Target, an Ig-like domain-containing protein from Sauria: MGACRAGVVEVQRSVTAVLGQDVVLPCRYRAQEQEHVVQVTWLKRGPAGSSAEVAVLNREHGEHVQEPYAGRVMRREGGPLEDGAIVLRNAVQGDEGDYECHLITFPMGSFEGRLTLKVLGECRGRG

Starting design, a 71-residue minibinder: GEESEEELSEEKLREARKGREDFMKDIRENKRRILRNNPGDPEKAERFRRFLRALERSYMRDYREYLRRLQ

A model of the two together, with the target as the first chain:
């Protein structure tokens, strides 16, 4: 039984994407005075309990997106990393699964938010 | 009332020490991931190592300053 700190990391527990559409994976840290986010790492749960990096957002070194997601992942908004949400573009069925945003904060340490992404098989585009 | 400010500072000190411990654990985990995720690409691995050293250095500098202000 894992306990997350209440109200520290804000994510939607379940996010739904439509196949072929963009989707936001939210992750927000409610920083108190003198706190800030140093790095956000987005992970997707893989086989055998492993986790694969999707993207790393770093205050000093910018963003690094791993090859399977290159060109498909970007930060939703610029500015402080307390809003660590990303956009996953052009959702495919293989994107479905469990994601985690892992935050390195100063001075409080690391925190995690978890969400599940479902991908609906129907894409309704007109024009 | 006259609540002790020393008790609040000690609590913040304990929180910051735990935060430092979490940070160091994360750094070790990131070093392991770099090795796993970049077999055969030493230039990419070295860029990530330099990044992690810089991150560690700046975090520890801020941590020491934070402790100084609490004391």
């Amino acid at each position: 039984m894992g306990a997350c700190r209440a109200g520290v990391v804000e994510v939607q527990r379940s996010v739904t994407a439509v196949l072929g559409q963009d989707v936001v994976l939210p992750c927000r840290y409610r920083a108190q005075e003198q706190e800030h986010v140093v790095q956000v790492t987005w992970l997707k749960r893989g086989p055998a309990g492993s986790s694969a990096e999707v993207a790393v957002l770093n205050r000093e070194h910018g963003e690094h997106v791993q090859e399977p997601y290159a060109g498909r992942v970007m930060r939703r908004e610029g500015g402080p990393l307390e809003d660590g949400a990303i956009v996953l573009r052009n959702a495919v069925q293989g994107d479905e699964g469990d994601y985690e945003c892992h935050l390195i904060t100063f001075p409080m340490g690391s925190f995690e938010g978890r969400l599940t992404l479902k991908v609906l098989g129907e894409c309704r585009g007109r024009g | 009332g006259e609540e002790s400010e020393e008790e609040l500072s000690e609590e913040k000190l304990r929180e910051a020490r735990k935060g430092r411990e979490d940070f160091m654990k994360d750094i070790r985990e990131n070093k392991r991931r770099i090795l796993r995720n970049n077999p055969g690409d030493p230039e990419k691995a070295e860029r990530f190592r330099r990044f992690l050293r810089a991150l560690e250095r700046s975090y520890m500098r801020d941590y020491r300053e934070y402790l100084r202000r609490l004391q």

The site lay mainly across the target's strands. It offered a hydrophobic stretch at Ile104, Phe106, Pro107 and Met108, and a more polar region around Glu53, Asn58 and His61. From the binder's first helix, Glu15 touched target Met108, Asp22 met Gly109 and Ser110, Phe23 and Asp26 lay against Ile104, and Arg33 formed a salt bridge with Glu53. From its second helix, Phe51 rested on target Asn58 and His61, while Tyr59, Asp62 and Tyr66 gathered around Phe106.

All structures and binding effects here were computed, and none was measured. Each step was compared with the parent sequence, the best design up to that point, and its swaps were dropped unless described as kept.

## Step 1: A16E/K18R

A16E/K18R was strongly disfavored by the calculation. Binder Ala16 had grazed target Pro107, and binder Lys18 had no consistent partner. The variant could not be placed reliably. A charged glutamate may suit the nonpolar proline poorly, but the two swaps were not separated.

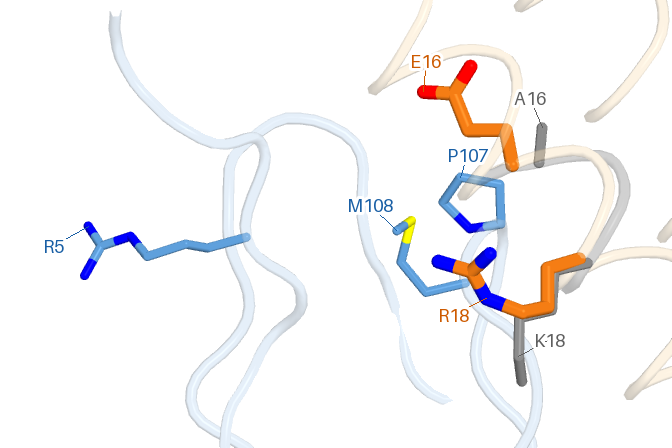
A16E/K18R near target Arg5, Pro107 and Met108, with old side chains in gray, new ones in orange and target residues in blue. Each close-up shows one of several predicted models, with close polar atoms joined by dashes; the text counts only contacts that most of the models share.

## Step 2: N30Y

N30Y was predicted to strengthen binding and was kept. Binder Asn30 had hardly reached target Glu53, whereas the tyrosine lay against it. Fuller contact with that glutamate probably helped, even though binder Tyr59 lost its hydrogen bond to the backbone of target Thr105.

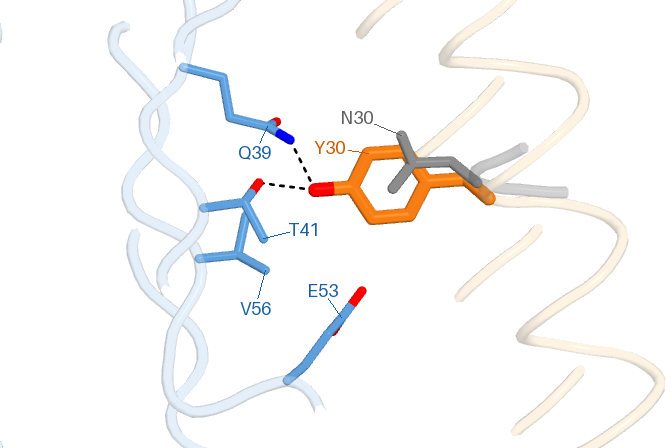
N30Y with target Gln39, Thr41, Glu53 and Val56.

## Step 3: G19L/F51Y

Predicted affinity was far lower with G19L/F51Y, and no dependable pose emerged. Binder Gly19 had skimmed target Pro107, Met108 and Gly109, where a leucine may not have had room. Binder Phe51, which had rested on target Gln39, Asn58 and His61, gained a hydroxyl at the same time.

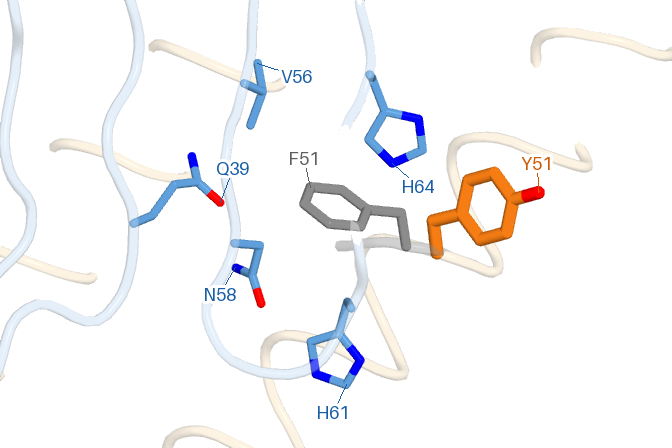
F51Y, with the variant laid onto the earlier design's pose, beside target Gln39, Val56, Asn58, His61 and His64.

## Step 4: Y30H/Y59S

The calculation heavily disfavored Y30H/Y59S. In the parent sequence, Tyr30 had contacted target Glu53, and Tyr59 had covered target Val38 and Phe106. The new complex was too uncertain to read. Serine could hardly replace a ring on that hydrophobic pair, although the histidine may also have contributed.

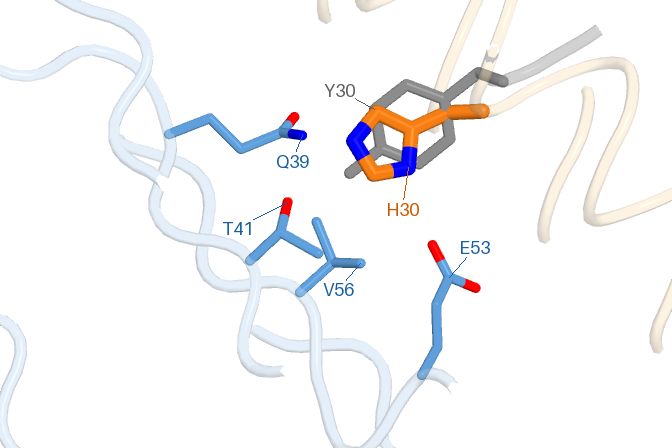
Y30H beside target Gln39, Thr41, Glu53 and Val56.

## Step 5: D26I/F51Y

D26I/F51Y was predicted to weaken binding. Binder Asp26 had hydrogen-bonded to target His102 and Ser110 and pressed against His102 and Ile104; isoleucine retained only the Ile104 contact. Binder Tyr51 stayed on target Asn58 and His61 and formed hydrogen bonds with Gln39 and Asn58. Those bonds may not have repaid the cost of burying a hydroxyl, or the loss may have come from leaving His102.

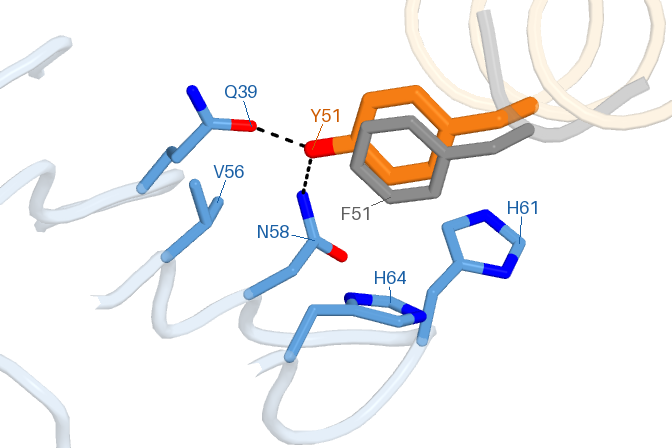
F51Y among target Gln39, Val56, Asn58, His61 and His64.

## Step 6: Y30R

With Y30R alone, predicted affinity was lower. The arginine replaced tyrosine's packing on target Glu53 with a salt bridge and added a hydrogen bond to target Thr41. Farther along the helix, however, binder Asp22 and Asp26 lost hydrogen bonds to target Ser110. Accommodating the long side chain may have disturbed the helix, offsetting an attractive charge pair.

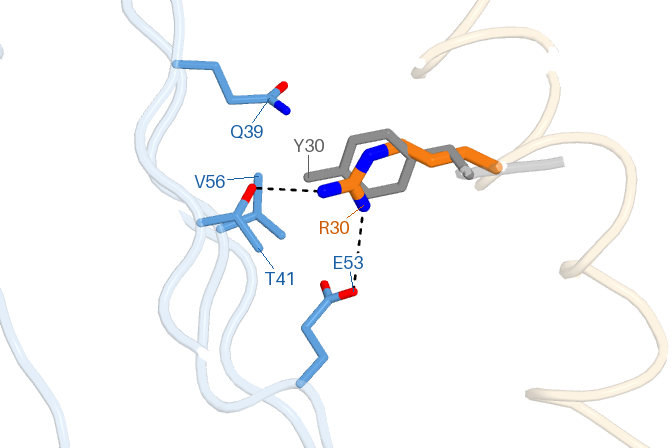
Y30R with target Gln39, Thr41, Glu53 and Val56.

## Step 7: E15L

E15L left predicted affinity essentially unchanged. Both glutamate and leucine at binder position 15 leaned on target Met108. A hydrophobic partner for methionine brought no evident advantage, perhaps because this contact lay at the exposed rim.

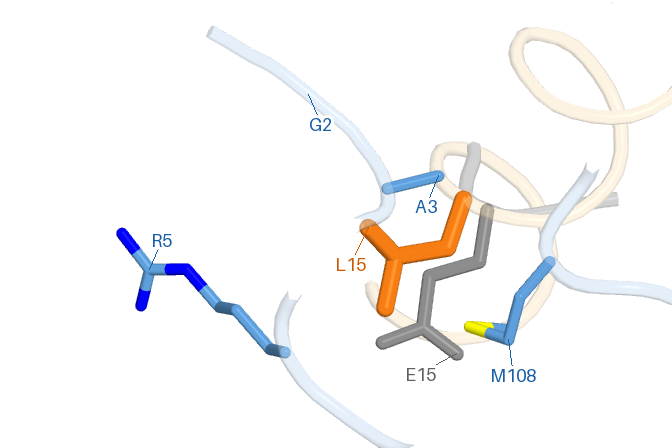
E15L near target Gly2, Ala3, Arg5 and Met108.

## Step 8: F51W/A54I

F51W/A54I was predicted to weaken binding sharply. Binder Trp51 touched target His61 and His64 but gave up phenylalanine's contacts with Gln39 and Asn58. Binder Ile54 still met His61, without the backbone hydrogen bond that alanine had made. The salt bridge from binder Arg33 to target Glu53 also disappeared, suggesting that the added bulk unsettled the wider interface.

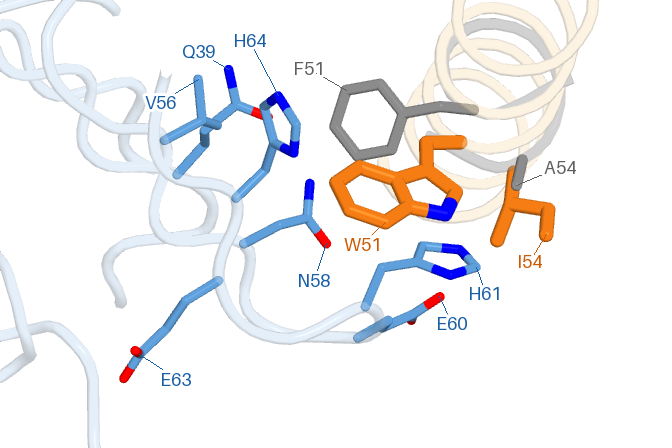
F51W/A54I with target Gln39, Val56, Asn58, Glu60, His61, Glu63 and His64.

## Step 9: F23Y/Y63Q

Predicted affinity fell steeply with F23Y/Y63Q. Binder Tyr23 remained on target Ile104, and binder Gln63 made fuller contact with target Phe106 than tyrosine had. Nearby, binder Asp26 lost its hold on target His102. Both swaps brought more polar groups to hydrophobic surface, a possible cost, but the contacts did not clearly explain so large a drop.

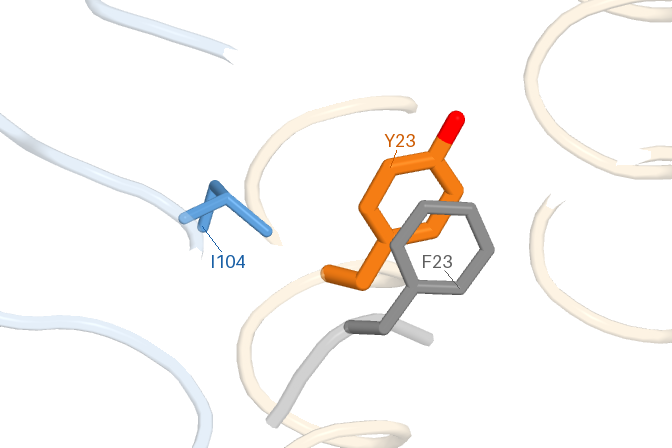
F23Y against target Ile104.

## Step 10: D26S/S58K

D26S/S58K was disfavored by a wide margin in the calculation. Binder Ser26 preserved the hydrogen bond to target Ser110 but no longer reached His102 or Ile104. Binder Lys58 lay against target Glu60, which serine had only brushed, yet formed no salt bridge. Uncovering His102 and Ile104 was a plausible cause, though neither swap was tested alone.

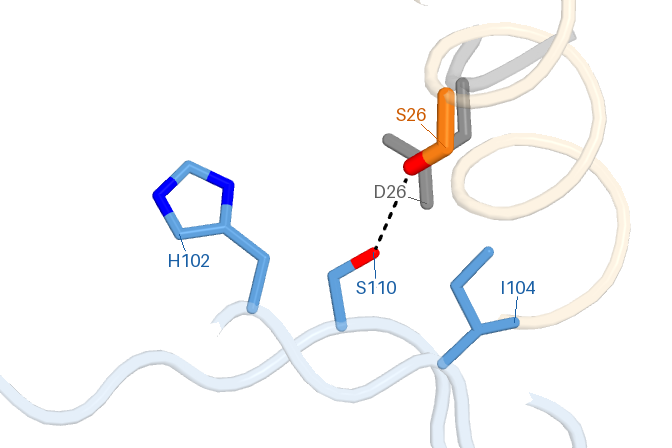
D26S with target His102, Ile104 and Ser110.

## Step 11: E15W/S58Y

For E15W/S58Y, the calculation gave much lower affinity and no trustworthy pose. Large rings replaced binder Glu15, on target Met108, and binder Ser58, at the edge of target Glu60 and His61. Either might have crowded the interface, but there were no reliable new contacts to show it.

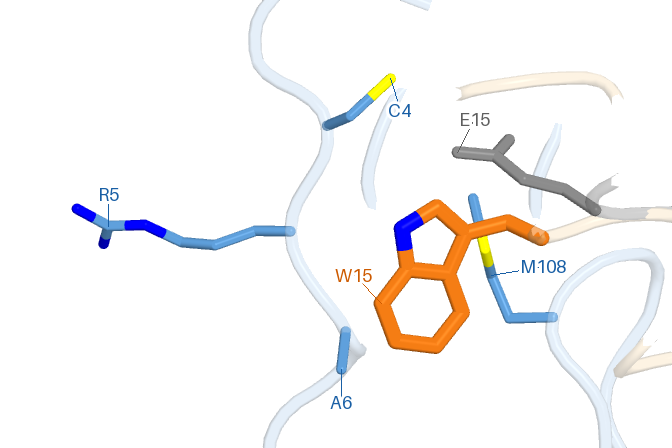
E15W near target Cys4, Arg5, Ala6 and Met108.

## Step 12: A16P/L55Y

A16P/L55Y was predicted to weaken binding severely, and the binder's placement became uncertain. Proline at position 16, near target Pro107, removed a backbone hydrogen-bond donor and could have distorted the first helix. Binder Leu55 had lightly touched target Val38, Gln39, Asn58 and His61, and tyrosine may have been too large for that space.

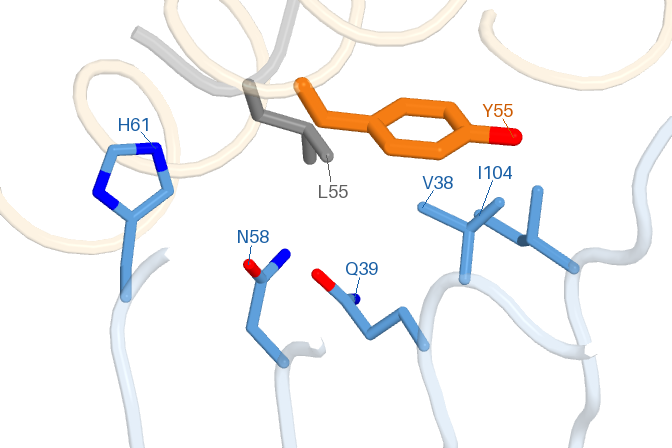
L55Y with target Val38, Gln39, Asn58, His61 and Ile104.

## Step 13: S9I/Y30S

The calculation favored S9I/Y30S, and both swaps were kept. Binder position 9 had no lasting target contact before or after. Binder Ser30 exchanged tyrosine's packing on target Glu53 for a hydrogen bond, as suits a hydroxyl facing a carboxylate.

The neighbors adjusted too: binder Asp22 gained a hydrogen bond to target Ser110, and binder Asn37 reached target Gln66. Meanwhile binder Asp26 let go of target His102 and Ser110, and binder Phe51 left target Asn58. Ser30 was the likelier source of the gain, but an indirect effect of Ile9 remained possible.

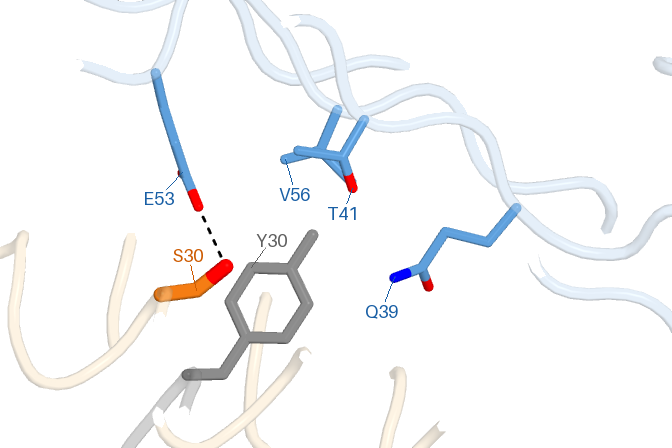
Y30S beside target Gln39, Thr41, Glu53 and Val56.

## Step 14: F48M/Y59L

F48M/Y59L lowered predicted affinity. Binder Phe48 had spanned target Glu53, Val56, His64 and Gln66, while methionine reached only His64. Binder Leu59 held target Val38 but lost Phe106. The pose shifted, separating binder Phe23 from target Ile104 and binder Ser30 from Glu53. Hydrophobic character alone apparently could not replace the breadth of these rings.

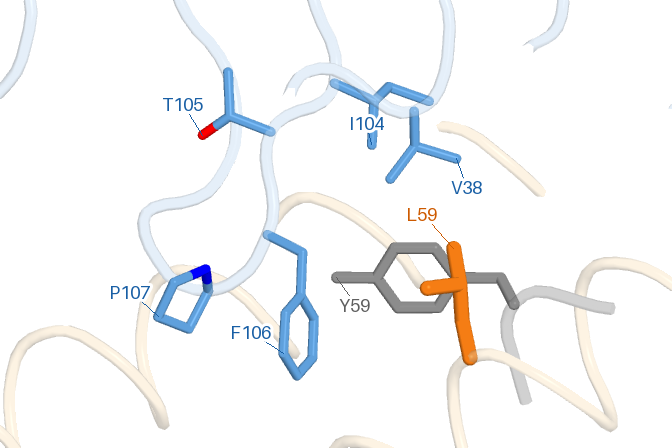
Y59L with target Val38, Ile104, Thr105, Phe106 and Pro107.

## Step 15: K12R/R33M

The calculation was indifferent to K12R/R33M. Binder Met33 touched target Ser51 and Glu53, giving up arginine's salt bridge to Glu53, its hydrogen bond to the Ser51 backbone and its contacts with Leu43 and Ala52. Binder Arg12, unlike the lysine before it, reached target Arg5 despite their shared charge, and binder Glu15 gained a salt bridge to Arg5. Gains and losses may have canceled.

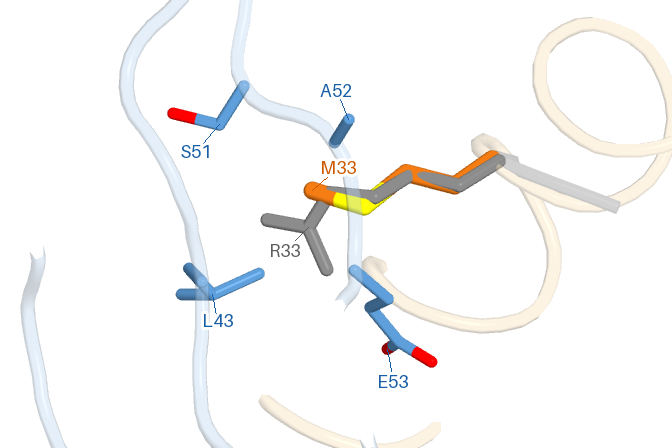
R33M with target Leu43, Ser51, Ala52 and Glu53.

## Step 16: I27N

I27N had no appreciable effect on predicted binding. Neither isoleucine nor asparagine at binder position 27 engaged the target consistently, which probably explains why so large a change in polarity was tolerated.

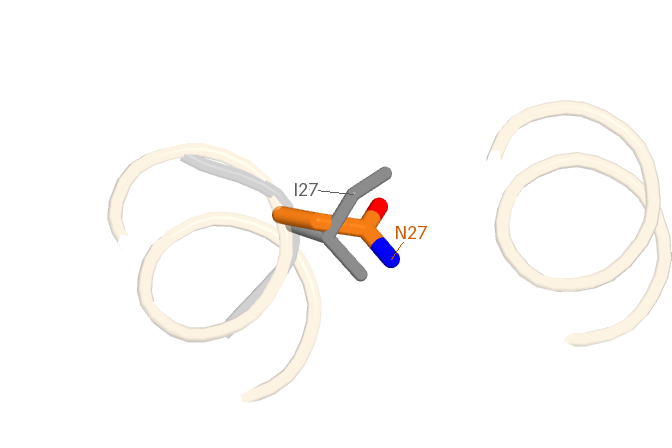
I27N, with no target residue close enough to be drawn.

## Step 17: N37S

Predicted affinity stayed about level with N37S. Binder Asn37 had touched target Gln66, and the shorter serine lost that contact. This peripheral meeting of polar side chains seemed to contribute little.

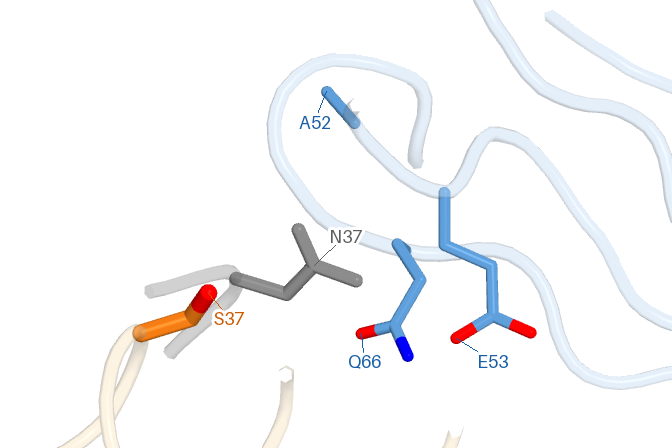
N37S near target Ala52, Glu53 and Gln66.

## Step 18: G19V/Y59V

G19V/Y59V was strongly disfavored by the calculation, which found no convincing pose. Valine added bulk where binder Gly19 had passed close to target Pro107, Met108 and Gly109, and removed the ring that binder Tyr59 had laid on Val38 and Phe106. This echoed earlier losses at both positions, always in paired swaps. Valine's low helix propensity may have added to the cost.

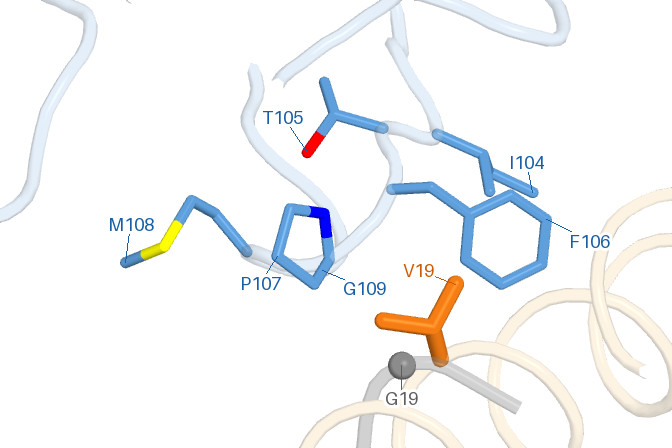
G19V with target Ile104, Thr105, Phe106, Pro107, Met108 and Gly109.

## Step 19: D26L/L55A

D26L/L55A was predicted to strengthen binding and was kept. In the parent sequence, Asp26 had touched only target Ile104; leucine covered both Ile104 and His102. Binder Ala55 withdrew from leucine's packing on target Asn58 and His61, and binder Phe51 regained Asn58.

Leucine's reach to His102, which isoleucine and serine had lacked, may have mattered. So may the room that alanine freed near Phe51, and the pair could not be disentangled.

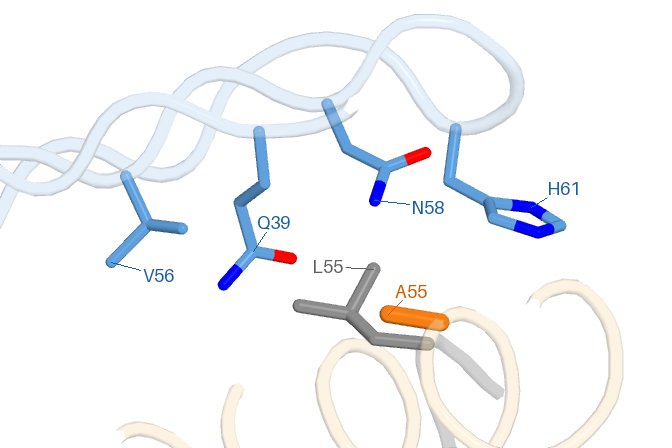
L55A with target Gln39, Val56, Asn58 and His61.

## The resulting design

The best design came from step 19 and differed from the start by S9I/D26L/N30S/L55A. Its predicted affinity was much higher than the starting design's, and its interface was modeled with confidence.

Final sequence: GEESEEELIEEKLREARKGREDFMKLIRESKRRILRNNPGDPEKAERFRRFLRAAERSYMRDYREYLRRLQ

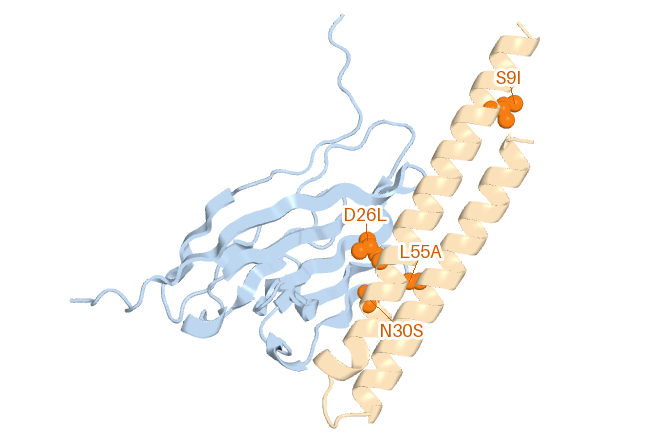
The whole final complex, with the target in pale blue, the binder in pale orange and side chains that differ from the start as orange spheres.

## What the target wants

The predictions favored aromatic side chains along the binder's second helix: Phe48 across target Glu53, Val56, His64 and Gln66, Phe51 against Val56, Asn58 and His61 through His64, and Tyr59 over Val38 and Phe106. Every variant that replaced one of these was disfavored, though each carried a second swap. Binder Tyr66, never varied, covered target Phe106 and Pro107.

On the first helix, the calculation favored Phe23 and Leu26 as nonpolar cover for target Ile104, with the leucine also reaching His102. Binder Asp22 supplied hydrogen bonds to target Ser110. Facing target Glu53, binder position 30 did well with an uncharged, hydroxyl-bearing serine or tyrosine, and less well with arginine. Binder Arg33 provided the salt bridge there, although one paired swap removed it at no net predicted cost. Positions 27 and 37 tolerated the swaps tried, and position 15 accepted leucine.

The predictions also favored keeping binder Ala16, Gly19, Ala54, Ala55 and Ser58 small, again on evidence from paired swaps. They argued against bulk at these close approaches, proline within the first helix, and trading broad packing for an extra hydrogen bond or charge pair.